The target is a DUF960 domain-containing protein from Enterococcus.

Target sequence: MAKEEKEMFQNKGQRYVTKGVMDSLPVEFQALCWNLIDQNVQKQLPLDYLQIFEFSTEKGNQKLVHRQEEPEERKEYLISPKLCLKSVSQKIWVIDSGEYQTMLLPEEY

Starting nanobody, numbered sequentially along the chain: QVQLVESGGRLVQTGGSLRLSCAASGDILNILLMGWFRQAPGKEREFVAAIWRWTGTTYYADSVAGRFTISRDNAKNTVALQMNSLKPEDTAIYYCAAETLPDLIGEFDYWGQGTQVTVSS

Computed backbone of the complex, before any changes:
Amino acid sequence: MAKEEKEMFQNKGQRYVTKGVMDSLPVEFQALCWNLIDQNVQKQLPLDYLQIFEFSTEKGNQKLVHRQEEPEERKEYLISPKLCLKSVSQKIWVIDSGEYQTMLLPEEY
Amino acid sequence: QVQLVESGGRLVQTGGSLRLSCAASGDILNILLMGWFRQAPGKEREFVAAIWRWTGTTYYADSVAGRFTISRDNAKNTVALQMNSLKPEDTAIYYCAAETLPDLIGEFDYWGQGTQVTVSS
Repeated sequence: MAKEEKEMFQNKGQRYVTKGVMDSLPVEFQALCWNLIDQNVQKQLPLDYLQIFEFSTEKGNQKLVHRQEEPEERKEYLISPKLCLKSVSQKIWVIDSGEYQTMLLPEEY
Repeated sequence: QVQLVESGGRLVQTGGSLRLSCAASGDILNILLMGWFRQAPGKEREFVAAIWRWTGTTYYADSVAGRFTISRDNAKNTVALQMNSLKPEDTAIYYCAAETLPDLIGEFDYWGQGTQVTVSS
């Protein structure tokens, strides 16, 4: 009981995106972030309540880093220029607050 | 594994229209992107169009923009390519492609066997 970890991101019915994210991140990248979380839930991987997504440009390529602190995990993705009409440099948080999940900019916390 | 089956390729005249279809089966729940590529005789395979399955966001090569439309039917796990104002330079084998693992997004993992489109003068 005391060592039982809460399973994160199980309830998809209460997901929110802030205006800051809506204004700064293309909807397909928002959906990619949610999908990456959902793939890890499907694989029954231990998830931190805080999921961190870092979009950046590296030598003209669109890069995405998906990471969490506990347990520490990090995975890197490259996105083809053919599928990226607009470069994005933006840090995004997704937080599981229990009843709902929110995608937000770190400065909005 | 994902299996892709194209259909609809045939001979059409310049200025005509054609609709290609691609059906996906197998481990389809994790498909992120579907798209179309083409390869003309003696040329390298080139990107034609792609669509994100969950948002419907579309991308087109400059050579087909405004003439071709990619669409999806997630209930049937299909994508279609509506090709209008066809030109002889559109003659090619058209391949359906899908991507399920996003380590390198835009490098499609699965390919159909192709369907021949021939546009006559």

All structures and binding effects described here are computed, not measured.

Q: What happens in the nanobody's CDR3 with isoleucine in place of Pro102, tyrosine in place of Asp103 and isoleucine in place of Leu104?

A: Predicted binding is reduced. In the starting design, Pro102 grazes the target's Tyr77, Leu104 rests on its Leu78, and Asp103 forms a salt bridge with its Lys75 and a backbone hydrogen bond with Leu78. Tyrosine cannot supply that charge, which may matter, but the variant has no reliable pose to inspect.

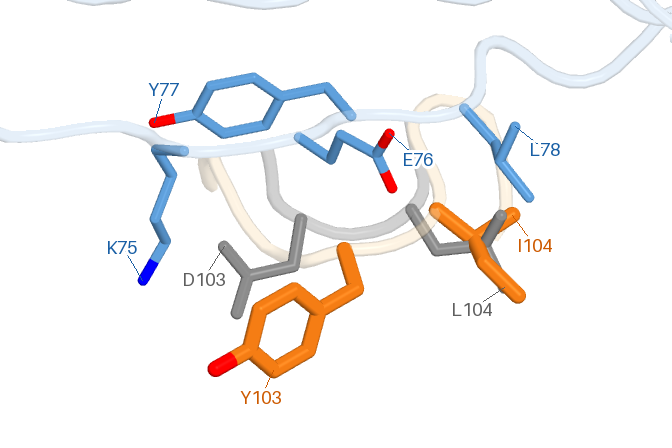
Tyr103 and Ile104 near target residues Lys75 to Leu78, with old side chains gray, new ones orange and the target's residues blue. Only one of the repeated predictions is pictured each time, with dashes for its possible hydrogen bonds; some don't hold up in repeat predictions, and the text doesn't count them.

Q: How about leucine in place of Trp52, in CDR2?

A: The variant is predicted to bind far more weakly. Trp52 lies against the target's Glu28, and the smaller leucine may not fill that space in this arrangement. The new complex is too uncertain to tell.

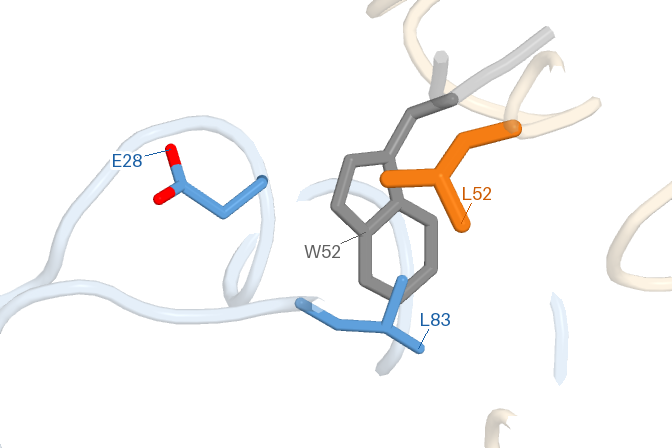
Leucine in place of Trp52, with the target's Glu28 and Leu83.

Q: What about lysine in place of Trp52, alanine in place of Asp103 and phenylalanine in place of Gly106?

A: This round underperforms badly in silico, with no dependable pose. It removes the ring beside the target's Glu28 and the charge paired with its Lys75, while adding bulk where Gly106 skims its Ser80 and Leu83. Any of these could be responsible.

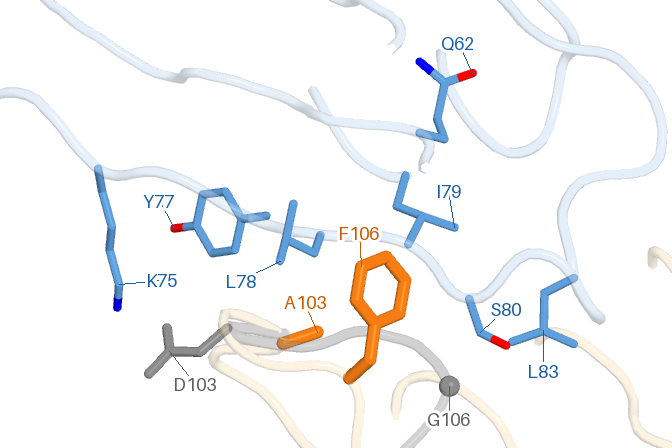
Ala103 and Phe106 laid onto the parent's pose, near target residues including Lys75, Ser80 and Leu83.

Q: How does tyrosine in place of Leu32, in CDR1, fare?

A: It is expected to reduce affinity. The binder's Leu32 only brushes the target's Asn35, and the variant cannot be placed with confidence, so the contacts leave this result unexplained.

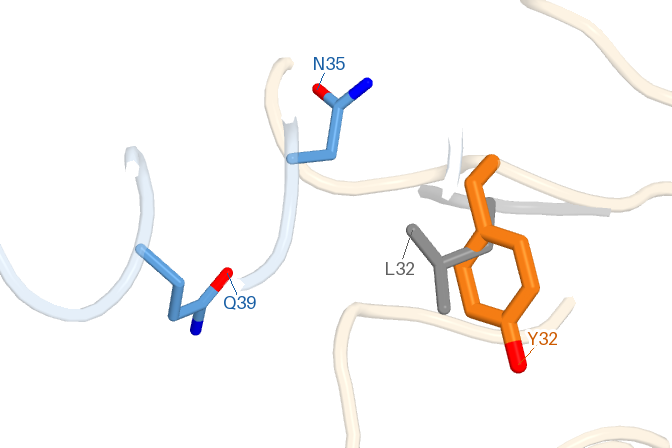
Tyrosine in place of the binder's Leu32, beside the target's Asn35 and Gln39.

Q: What comes of isoleucine in place of Leu32, glycine in place of Tyr59 and histidine in place of Leu104?

A: The combination is predicted to be damaging. The binder's Tyr59 hydrogen-bonds to the target's Glu28 and the backbone of Leu83, and leans on Leu83 and Leu85. Glycine has no side chain for those jobs, making it a plausible cause, though the changes come together and the resulting pose is unresolved.

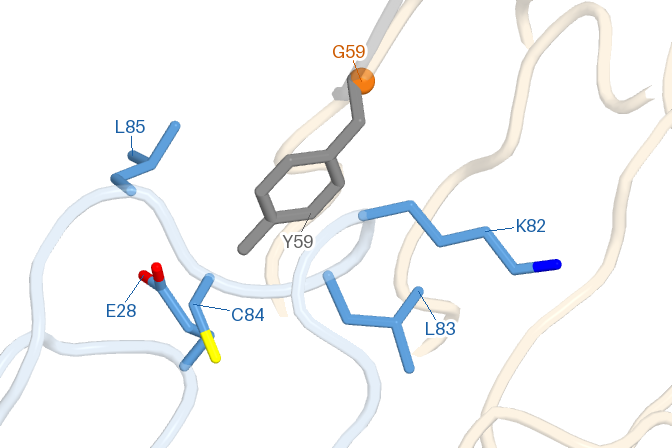
Glycine in place of Tyr59, with the target's Glu28 and Lys82 to Leu85.

Q: And leucine in place of Trp52 together with threonine in place of Pro102?

A: Predicted binding is sharply reduced, and no trustworthy pose emerges. Leucine at 52 already does poorly alone in this parent. Replacing the rigid proline near the target's Tyr77 does not rescue it.

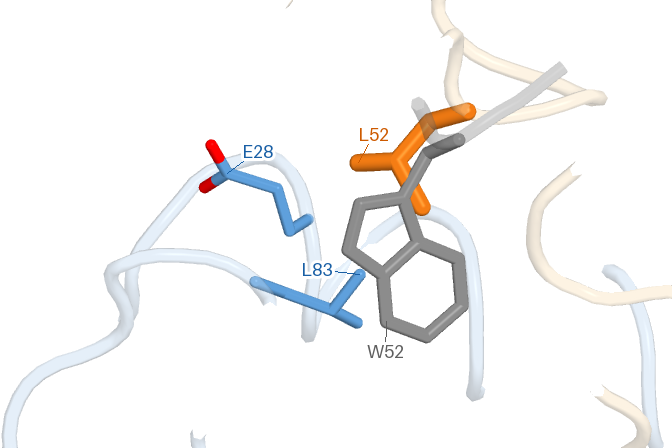
Leucine in place of Trp52, near the target's Glu28 and Leu83.

Q: What follows from threonine in place of Leu32, glutamate in place of Tyr59 and asparagine in place of Gly106?

A: The variant is predicted to bind more weakly. The binder's Leu32 and Gly106 make only marginal contact, whereas Tyr59 engages the target's Glu28 and Leu83. Glutamate would remove the ring and bring like charges together, but without a credible pose that remains an inference.

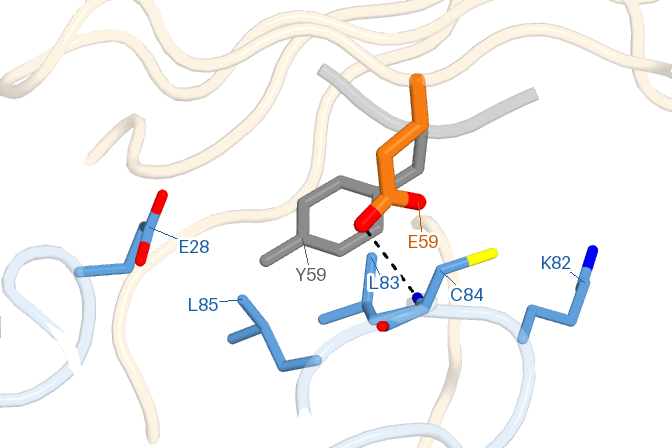
Glutamate in place of Tyr59, with target residues including Glu28, Leu83 and Leu85.

Q: How does the nanobody respond to phenylalanine in place of Ala50, asparagine in place of Trp52 and phenylalanine in place of Pro102?

A: The set is predicted to be highly damaging. Large rings replace small residues that just reach the target's Leu83 and Tyr77, and the tryptophan against its Glu28 disappears. Crowding or lost packing could be the reason, but the docking is uncertain and the starting design remains the parent.

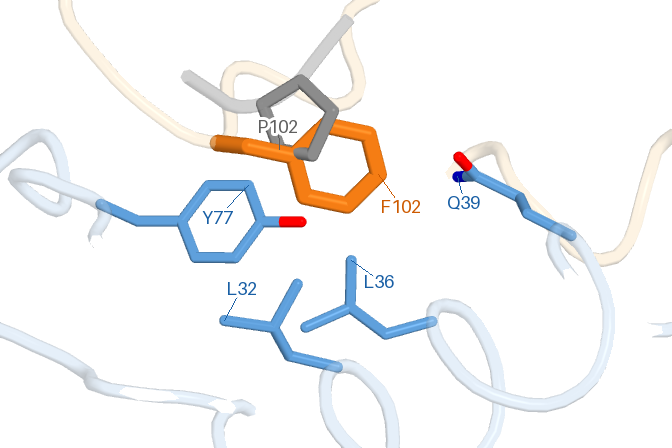
Phenylalanine in place of Pro102, with the target's Leu32, Leu36, Gln39 and Tyr77.

Q: What about aspartate in place of Asn30, leucine in place of Trp52 and isoleucine in place of Thr57?

A: Predicted binding is improved, and this design becomes the parent. The nanobody shifts on the target. Where Asn30 grazed the target's Gln39 and Gln42, Asp30 makes a backbone hydrogen bond to Gln39 and a salt bridge with Lys43. Leu52 sits against the target's Leu32 and Asn35 rather than Glu28. Ile57 covers the target's Ala31, a good match of nonpolar surfaces, where threonine hardly reached Glu28.

Elsewhere, the binder's Leu29 and Trp54 gain backbone hydrogen bonds to Gln39 and Asn35 respectively, and Trp54 meets Asp38, while Tyr59 loses its hydrogen bond to Glu28. Since leucine at 52 is damaging alone, it seems to depend on its companions and the shifted pose. No single change can take the credit.

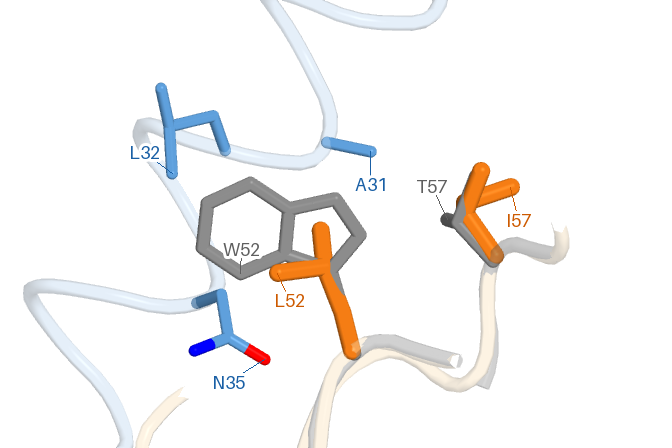
Leu52 and Ile57 by the target's Ala31, Leu32 and Asn35, with the old binder laid onto the new pose.

Q: What is the effect of glutamate in place of Asp103 and arginine in place of Leu104?

A: The pair is expected to enhance affinity, and both changes are carried forward. Glu103 keeps the backbone hydrogen bond with the target's Leu78, while Arg104 makes less contact with Leu78 than leucine did. The binder's Thr55 gains a hydrogen bond to Asn35, and its Glu107 loses one to Ser80. The contacts at the changed positions do not explain the gain.

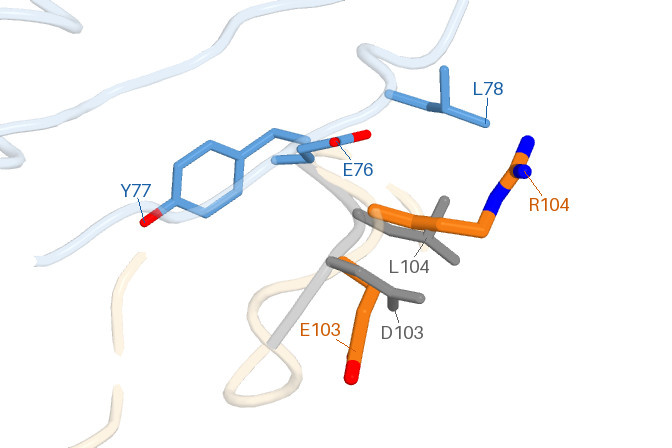
Glu103 and Arg104 alongside the target's Glu76, Tyr77 and Leu78.

Q: How do serine in place of Thr55, leucine in place of Glu103 and leucine in place of Arg104 compare with the parent?

A: They underperform by a wide margin in silico. The binder's Thr55 nestles among the target's Ala31, Trp34 and Asn35. Serine, a methyl group smaller, keeps the backbone hydrogen bond to Asn35 but loses the Trp34 contact and the side-chain hydrogen bonds to Asn35 and the Ala31 backbone. Leu103 preserves the backbone pairing with the target's Leu78, and Leu104 restores packing there. The losses point toward position 55, though removing the CDR3 charges may also count.

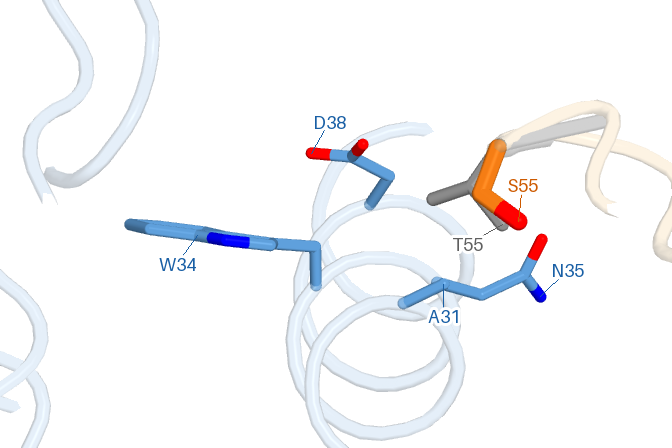
Serine in place of Thr55, with the target's Ala31, Trp34, Asn35 and Asp38.

Q: What does serine in place of Gly106 do?

A: Predicted binding is greatly reduced. In this parent, Gly106 hydrogen-bonds through its backbone to the target's Lys82, and the serine variant finds no convincing pose. There may be no room for a side chain, or the loop may need a bend that glycine adopts most easily. Either fits the earlier rounds with phenylalanine and asparagine here.

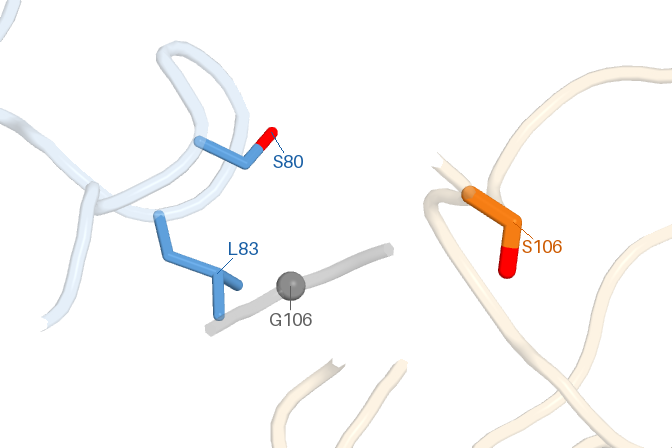
Serine in place of Gly106, laid onto the parent's pose beside the target's Ser80 and Leu83.

Q: What about threonine in place of Pro102 and histidine in place of Glu107?

A: This variant is predicted to bind much more weakly. Pro102 lightly contacts the target's Glu76 and Tyr77, and Glu107 just reaches its Ser80. With no settled pose, such faint contacts explain little, though proline may help hold CDR3 in shape.

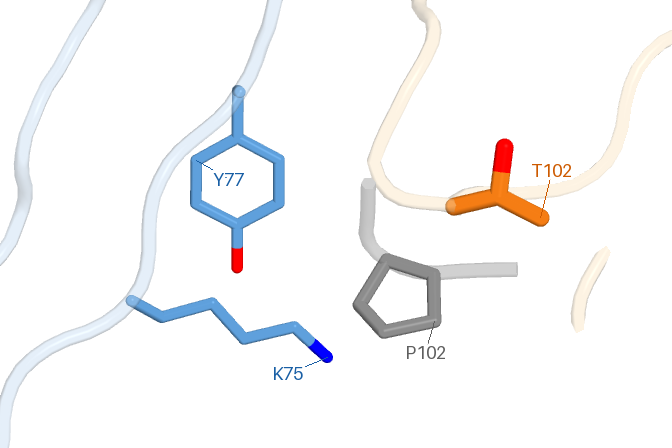
Threonine in place of Pro102, near the target's Lys75 and Tyr77.

Q: What results from serine in place of Leu52, methionine in place of Tyr59 and threonine in place of Gly106?

A: Together they are expected to reduce affinity severely, and the pose is indeterminate. In the parent, Leu52 lies on the target's Leu32 and Asn35, Tyr59 on its Glu28 and Leu83, and Gly106 bonds to its Lys82. Serine's result at 106 suggests threonine could be enough, but lost packing may contribute.

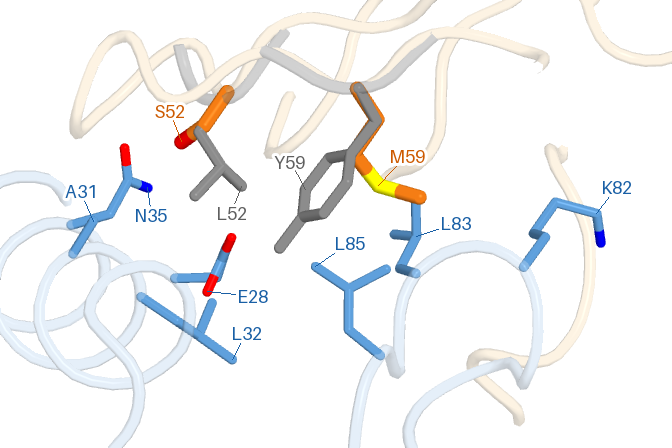
Ser52 and Met59 laid onto the parent's pose, with target residues including Glu28, Leu32, Asn35 and Leu83.

Q: How does CDR1 take threonine in place of Asp30 and aspartate in place of Ile31?

A: The pair is predicted to be very damaging. Threonine cannot reproduce Asp30's salt bridge with the target's Lys43. The acid moves to where Ile31 only skims the target's Gln39, and apparently cannot compensate, although the variant's placement is unreliable.

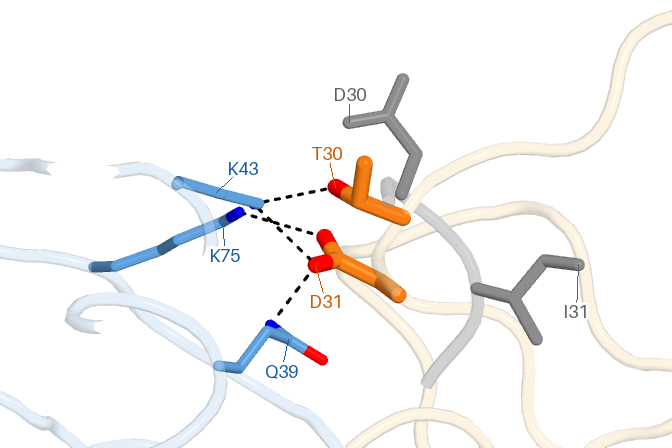
Thr30 and Asp31 with the target's Gln39, Lys43 and Lys75.

Q: What happens with leucine in place of Trp54?

A: It outperforms the parent in silico and is carried forward. Trp54 spreads across the target's Asn35, Asp38, Gln39 and Gln42. Leucine keeps the backbone hydrogen bond to Asn35 and lies against just Asp38 and Gln39. Meanwhile, the binder's Leu29 settles against Gln42 and its Arg53 hydrogen-bonds to that same residue. The smaller side chain probably lets these neighbors approach the helix.

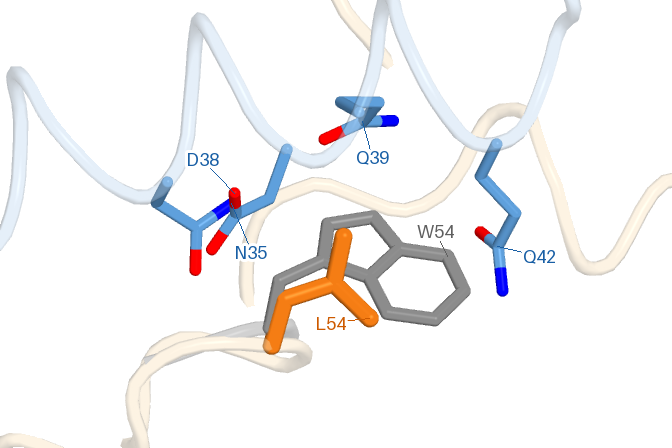
Leucine in place of Trp54, with the target's Asn35, Asp38, Gln39 and Gln42.

Q: And valine in place of Leu32, glutamine in place of Leu33 and histidine in place of Arg104?

A: Predicted binding is reduced drastically. The binder's Leu32 now meets the target's Leu32, a hydrophobic contact that the shorter valine might miss. Leu33 and Arg104 only graze the target's Leu83 and Leu78 respectively. No clear pose emerges, and the effects cannot be separated.

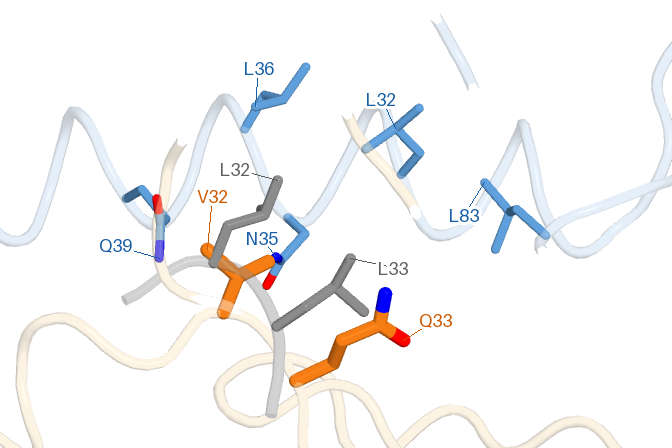
The binder's Val32 and Gln33, with target residues including Leu32, Asn35 and Leu83.

Q: What comes of tryptophan in place of Ile31, threonine in place of Arg53 and valine in place of Glu103?

A: The variant is predicted to bind far more weakly. Trp31 and Val103 keep their backbone hydrogen bonds to the target's Gln39 and Leu78, but Thr53 gives up arginine's bond to Gln42 and scarcely reaches Asn35. CDR1 also rearranges: Leu29 and Asp30 trade backbone bonds to Gln39 for hydrogen bonds to Gln42, Leu29 loses its packing against Gln42, and the binder's Leu32 meets Gln39. The new contacts appear not to repay the losses.

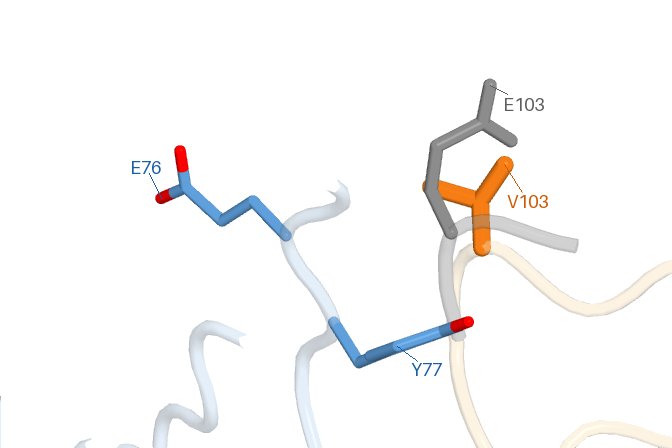
Valine in place of Glu103, beside the target's Glu76 and Tyr77.

The best design overall comes from the Leu54 round and carries Asp30, Leu52, Leu54, Ile57, Glu103 and Arg104. It is predicted to bind far more tightly than the starting nanobody, with a confidently modelled interface.

Final sequence: QVQLVESGGRLVQTGGSLRLSCAASGDILDILLMGWFRQAPGKEREFVAAILRLTGITYYADSVAGRFTISRDNAKNTVALQMNSLKPEDTAIYYCAAETLPERIGEFDYWGQGTQVTVSS

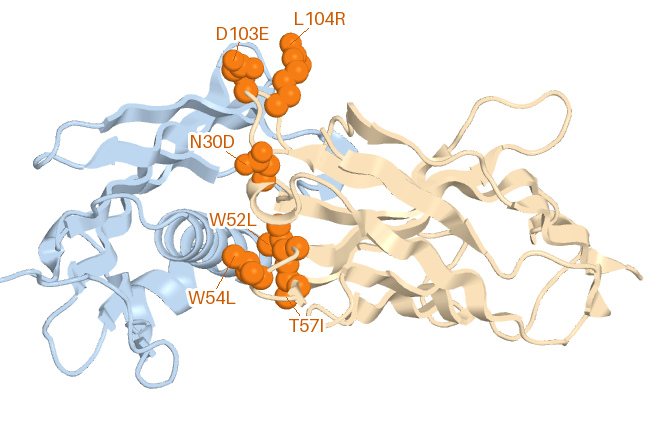
The whole final complex, with the target pale blue, the binder pale orange and side chains that differ from the start as orange spheres.

Along the target's helix from Glu28 to Lys43, the predictions favor medium-sized nonpolar side chains mixed with well-placed polar ones. The binder's Leu32, Leu52 and Ile57 cover the patch around the target's Ala31 and Leu32, and leucine suits position 54 better than tryptophan. Thr55 supplies both packing and hydrogen bonding around Asn35. The backbone of binder residues 29 to 31 holds Gln39, with Leu101 alongside, while the long Arg53 reaches Gln42 and the acidic Asp30 pairs with Lys43.

At the target's strand, the predictions favor backbone pairing, from Glu103 to Leu78 and from Ile105 to Leu78 and Ser80. Ile105 also fits its hydrophobic side chain among the target's Leu32, Tyr77 and Ile79, though it is never varied. Nearby, the target's Lys82 meets the binder's Phe37, Phe47, Gly106 backbone and acidic Glu107, and Tyr59 spans the target's Glu28 and Leu83.

The clearest things to avoid are a side chain at binder position 106 and leucine at 52 without its accompanying changes. On less direct evidence, mostly from combined changes, the predictions also disfavor shortening Thr55 or Arg53, removing the charge at 30 or 103, and replacing the binder's Leu32, Tyr59 or Pro102.